Mutating a nanobody against pyridoxamine 5'-phosphate oxidase

Target, pyridoxamine 5'-phosphate oxidase from Agrococcus: MALDETARQHLLAQPLTPILAIERPGHPPIAVPVWHQYSPGGDAWILVGDDSEKARLLREAGSATLVVQEVQPRTHYASAACEVVEEHPATDAERRELAERYLPGAAVEQYLEVAAEFGPEVVFLLRPVAWRAADLTMS

Starting nanobody binder, numbered sequentially along the chain: EVQLVESGGGLVQPGGSLRLSCVGSGRIFIFLTVGWYRQAPGQEPEFLARITPGGGTDYADSVKGRFTISRDLAKSTVYLQMDYLKPEDTAVYYCNANNEVHDYSAWGQGTQVTVSS

In silico complex, binder last:
Amino acid sequence: MALDETARQHLLAQPLTPILAIERPGHPPIAVPVWHQYSPGGDAWILVGDDSEKARLLREAGSATLVVQEVQPRTHYASAACEVVEEHPATDAERRELAERYLPGAAVEQYLEVAAEFGPEVVFLLRPVAWRAADLTMS
Amino acid sequence: EVQLVESGGGLVQPGGSLRLSCVGSGRIFIFLTVGWYRQAPGQEPEFLARITPGGGTDYADSVKGRFTISRDLAKSTVYLQMDYLKPEDTAVYYCNANNEVHDYSAWGQGTQVTVSS
């Protein structure tokens, strides 16, 4: 059963470690996890390594799809096809925001002390332009 | 960059046991998933086991029940306990430390395990 606009936006807003899918011309797309934030009704943003295959492919394609799925207590998903609208070097505030979303509270400060050891990171701003979303739960 | 050093390999008779260690340098090691892989000459690398920063484990069917992965965060070390070893387990064993979200991966140099009568 398809999710309405409010439900699909709410699901994408959850810290469910989305899969980012990006085209690779002549090859199957990549589909890999990212940390993200999303404001319902607005844009999503993601944090990726500046030298990563994700970043290269995003710059080449100018588009990507974010998919979130939850299977307990219900099986449902939201898939947002997005255009890349901005890229900038990640700020400490953005790293903190995503660390707080995705890490246990006790780990956040420890992570931030050493996050630079992962290498330089960038943020891509992604604007949803098309959706697929459904509750697939069997009763 | 994280440096990984494997140890504990060697020659063992069939039915024997070995414990491999992967020692990771660098403060990000505790945020990395660590996996063990093996490769025999002329073969593709084979995934064996992995352990996440939170302690979740996953095993290849070929070694489930015989191999156990564990982690000591204080010592920056991941262990692979290998029991009931068979000649088919003969390979170079590698550890990998990665974080898919941060696009990070590092490999160790490998340690030889030989199971022979």

Every structure and binding effect here is a computed prediction; none has been measured.

1. Q: In the binder's CDR1 loop, Arg27 forms a salt bridge with target Glu113, rests on Val114 and makes a backbone hydrogen bond to Glu117. Binder Phe31 lies against target Gln110, Tyr111 and Val114. Is R27P+F31G favourable or unfavourable for binding? A: Strongly unfavourable, by prediction. No reliable binding arrangement emerges. Lost side-chain contacts or an altered loop shape could be responsible, and neither mutation can be singled out.

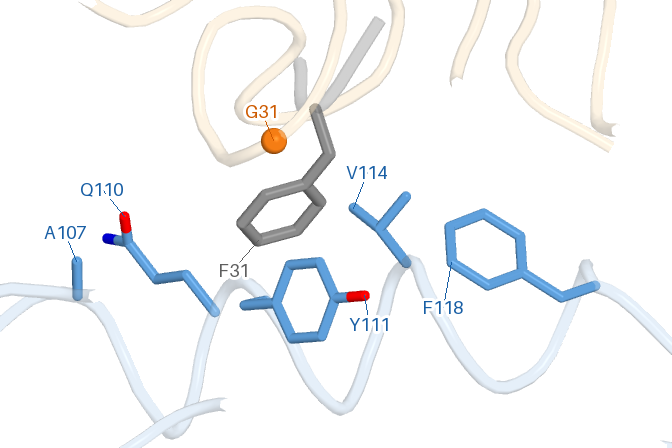
F31G, with the old side chain gray, the new residue orange, and target residues including Gln110, Tyr111 and Val114 blue. Throughout, dashed lines are the polar contacts of just the one model drawn; a bond that most other predictions lack is treated as absent in the text.

2. Q: Binder Phe31 covers a helical patch formed by target Gln110, Tyr111 and Val114. Does F31L improve binding, or is it a liability? A: It is a predicted liability, and the binder's placement becomes uncertain. Leucine is still hydrophobic, so the patch may need the broad, flat face of a ring.

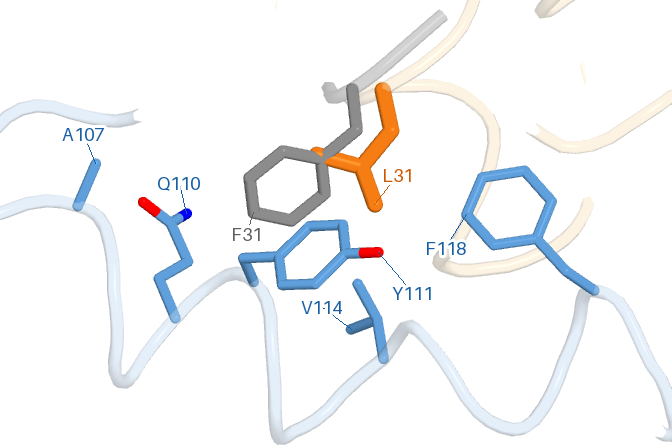
F31L beside target Gln110, Tyr111 and Val114.

3. Q: Binder Leu32, in CDR1, leans on target Phe118. Does L32Y render the binder less effective? A: Yes, far less effective in the model, with no dependable complex to inspect. Tyrosine may be too bulky or polar for the space leucine fills.

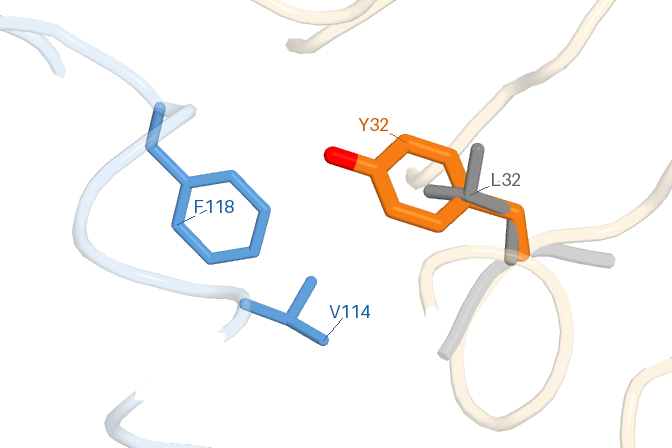
L32Y beside target Val114 and Phe118.

4. Q: Binder Gly26, in CDR1, grazes target Glu117. Binder Val101, in CDR3, nestles against target Pro33, Val34 and Trp35 and makes a backbone hydrogen bond to Lys54. What is G26L+V101P likely to do to binding? A: It is expected to diminish it, so the starting design remains the running best. The new contacts cannot be read reliably. Proline may distort CDR3, or leucine may restrict a turn that glycine allows.

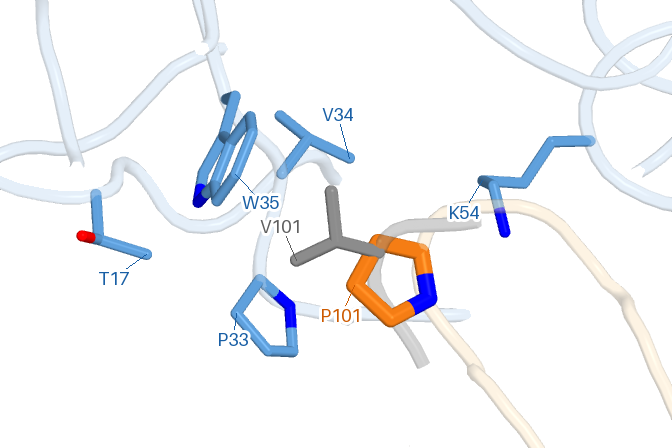
V101P beside target Pro33, Val34, Trp35 and Lys54.

5. Q: Binder Arg27 pairs with target Glu113 and also contacts Val114 and Glu117. Does the R27H variant bind more tightly than the running best? A: Yes, it is predicted to, and R27H is carried forward. His27 only brushes target Glu113 and Val114, while binder Ile28 and Ile30 loosen from target Glu117 and Gln110, respectively. In exchange, binder framework residue Val2 settles on target Glu117 and Phe118, and binder Asp103 on target Gly49. This reseating may be worth more than the salt bridge.

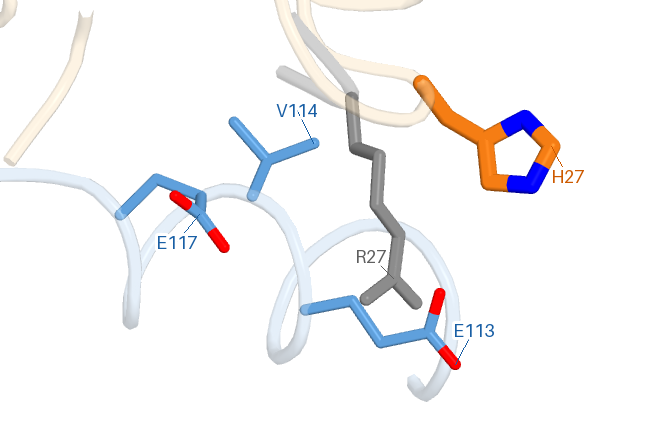
R27H beside target Glu113, Val114 and Glu117.

6. Q: Binder Ile28, in CDR1, now skims target Val114. Binder Asp103, in CDR3, hydrogen-bonds to the backbone of target Gly49, sits against Gly49 and Ser52, and forms a salt bridge with Lys54. Is I28T+D103Y likely to hurt the interaction? A: Yes, the computed interaction suffers badly, and no convincing complex appears. Replacing a small, well-connected acid with a large ring is a plausible cause, though I28T may contribute.

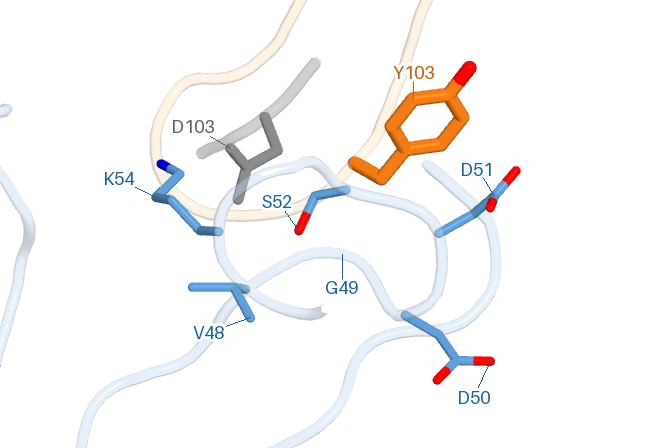
D103Y beside target Gly49, Ser52 and Lys54.

7. Q: Binder Val101 fits against target Pro33, Val34 and Trp35, with a backbone hydrogen bond to Lys54. Is V101Q favourable or unfavourable for binding? A: Unfavourable, as modelled. Gln101 keeps the Trp35 and Lys54 contacts and hydrogen-bonds to the target backbone at Trp35 and Leu47, but gives up Pro33 and Val34. Binder His27 gains contacts with target Val114 and Glu117, while binder Val2 loses its packing and binder His102 lifts off target Trp35. The added hydrogen bonds apparently cannot replace a compact hydrophobic fit.

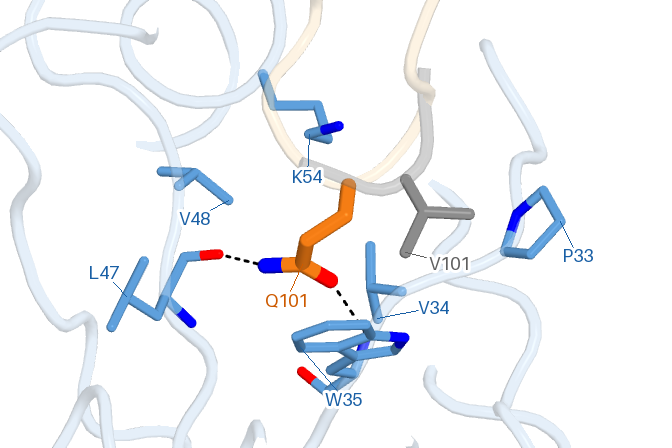
V101Q beside target Pro33, Val34, Trp35 and Leu47.

8. Q: Binder Asp103 engages target Gly49, Ser52 and Lys54. Does D103G improve binding, or is it a liability? A: It is a severe predicted liability, leaving the binder without a clear placement. Glycine removes the carboxylate that serves both the target backbone and Lys54, which suggests that this side chain is an anchor. Extra loop flexibility may add to the cost.

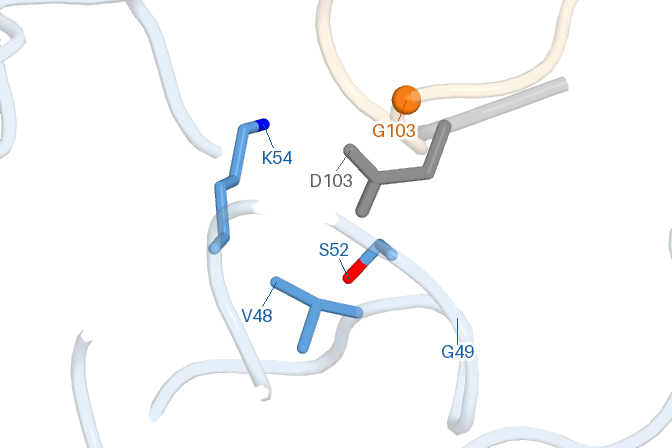
D103G beside target Gly49, Ser52 and Lys54.

9. Q: Binder Glu100, in CDR3, makes a backbone hydrogen bond to target Lys54. Does E100K render the binder less effective? A: Yes, it is predicted to be much less effective. No trustworthy arrangement emerges, and the old contact does not explain why, since lysine offers the same backbone. Losing a negative charge near Lys54 and adding a positive one may be the problem.

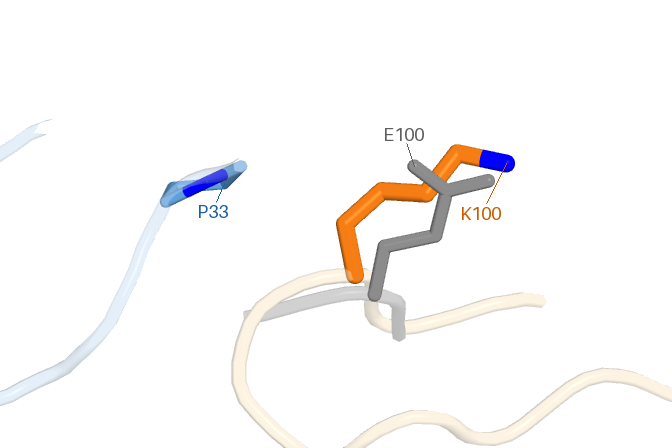
E100K beside target Pro33.

10. Q: Binder Asp103 reaches target Gly49 and Ser52 while pairing with the charge of Lys54. What is D103S likely to do to binding? A: Diminish it, according to the prediction. Ser103 hydrogen-bonds to Lys54, but the salt bridge and the Gly49 and Ser52 contacts go. Binder Tyr104 loses target Tyr111, and binder His102 gains target Phe118 as binder Val2 loses it. A hydroxyl seems to do only part of the carboxylate's job.

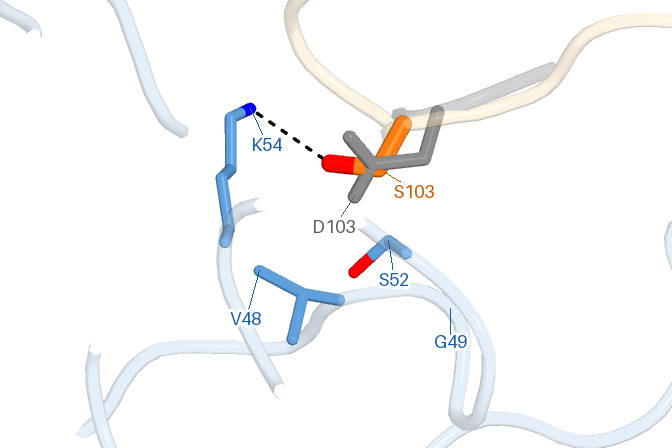
D103S beside target Gly49, Ser52 and Lys54.

11. Q: Binder Tyr104, in CDR3, lies across target Tyr111, Ala115 and Phe118 and hydrogen-bonds to Tyr111. Is Y104S likely to hurt the interaction? A: Yes, it is expected to hurt greatly, and the model cannot place the binder with confidence. Serine keeps a hydroxyl but has neither the reach nor the ring, so this largely hydrophobic patch probably goes uncovered.

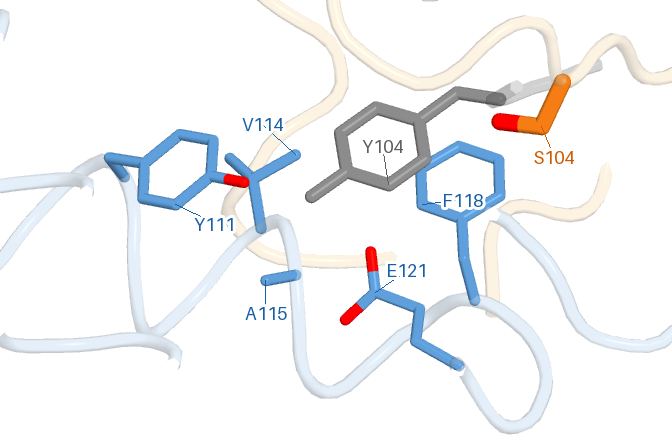
Y104S, overlaid on the earlier design's pose, beside target Tyr111, Ala115 and Phe118.

12. Q: Binder Ile30, in CDR1, makes only glancing contact with target Gln110. Does the I30A variant bind more tightly than the running best? A: Yes, modelled binding is tighter, and I30A joins R27H in the running best. Ala30 has no consistent target contact, but binder His27 now rests on target Gln110. Trimming a little-used side chain may let the loop settle more comfortably.

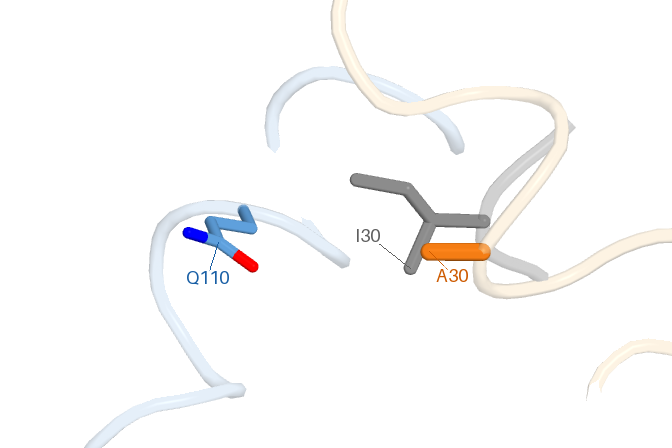
I30A beside target Gln110.

13. Q: Binder Glu100 holds target Lys54 through a backbone hydrogen bond, and binder Asp103 contacts target Gly49, Ser52 and Lys54. Is E100I+D103F favourable or unfavourable for binding? A: Very unfavourable in the prediction, with no credible docking. Two acids become hydrophobic beside a positively charged lysine, a likely mismatch, although each mutation's share is unknown.

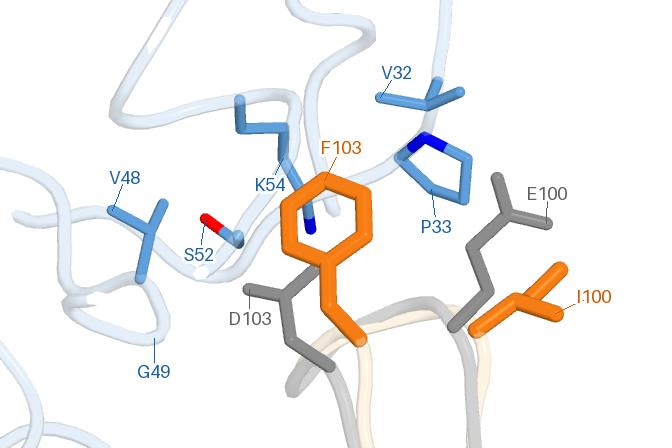
E100I+D103F, overlaid on the earlier design's pose, beside target Pro33, Gly49, Ser52 and Lys54.

14. Q: In the binder's CDR3, Asp103 bonds to target Gly49 and Lys54, while binder Ser105 just reaches target Phe118. Does D103T+S105G improve binding, or is it a liability? A: It is a large computed liability, and the new contacts are unresolved. Threonine cannot form the salt bridge, and glycine may slacken the loop; either or both could matter.

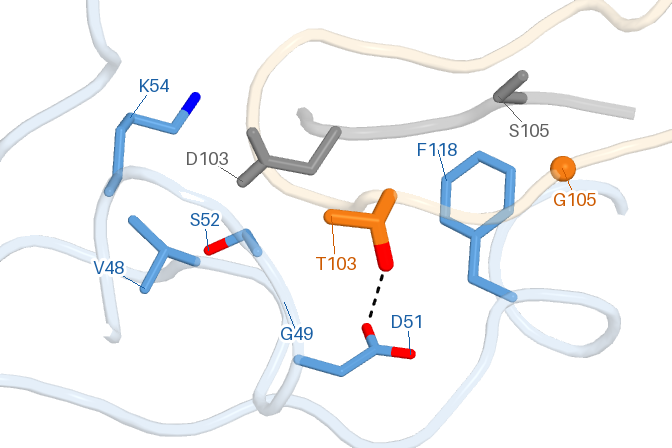
D103T+S105G beside target Gly49, Ser52, Lys54 and Phe118.

15. Q: Binder Tyr104 covers target Tyr111, Ala115 and Phe118, with a hydrogen bond to Tyr111. Binder Ala106, also in CDR3, lightly touches target Phe118. Does Y104W+A106L render the binder less effective? A: No, it is predicted to be more effective, and both mutations are kept. Trp104 loses the hydrogen bond but retains the packing and extends it to target Val114, while Leu106 presses on Phe118. Binder Asp103 shifts its packing from target Gly49 to Lys54. Broader hydrophobic coverage probably helps, though neither mutation can take the credit alone.

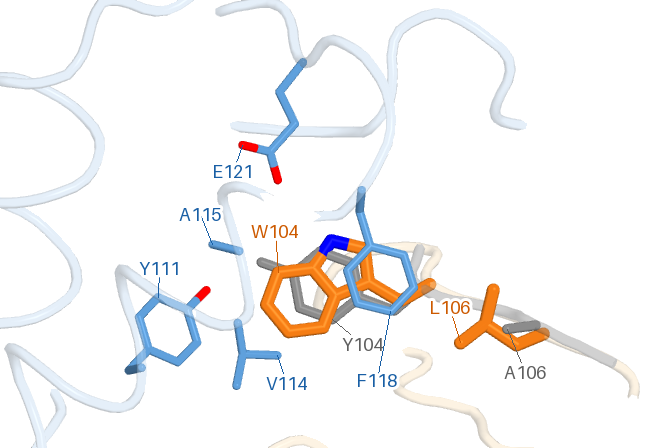
Y104W+A106L beside target Tyr111, Val114, Ala115 and Phe118.

The best design overall is R27H+I30A+Y104W+A106L. It is predicted to bind far better than the start, with moderate confidence in its modelled interface.

Final sequence: EVQLVESGGGLVQPGGSLRLSCVGSGHIFAFLTVGWYRQAPGQEPEFLARITPGGGTDYADSVKGRFTISRDLAKSTVYLQMDYLKPEDTAVYYCNANNEVHDWSLWGQGTQVTVSS

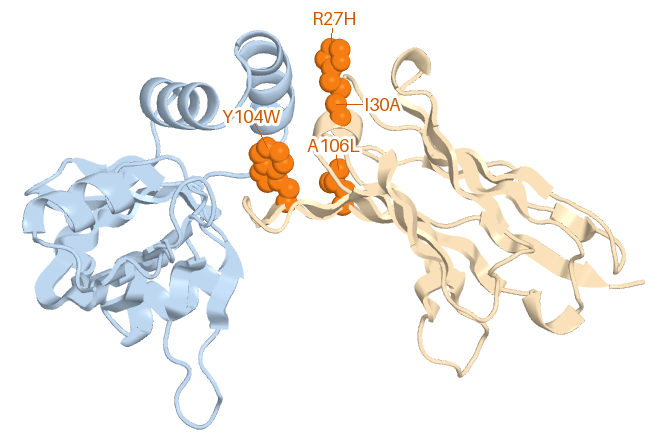
The final complex, with the target pale blue, the binder pale orange and the side chains that differ from the start as orange spheres.

What does this target want from a binder? Around target Gly49, Ser52 and Lys54, the predictions favour a short acid, binder Asp103, with Glu100 retained nearby. Against target Pro33, Val34 and Trp35 they favour the compact, hydrophobic binder Val101. Binder His102 spans target Trp35 and Tyr111, though no variant tests it.

Along the target surface from Gln110 to Phe118, the predictions favour large rings at binder positions 31 and 104, and leucines at 32 and 106, with Trp104 and Leu106 supported only as a pair. At binder positions 27 and 30, the smaller histidine and alanine fare better. The changes to avoid, on these predictions, are replacing Asp103, reversing the charge at 100, putting glutamine at 101 or tyrosine at 32, and removing the rings at 31 and 104.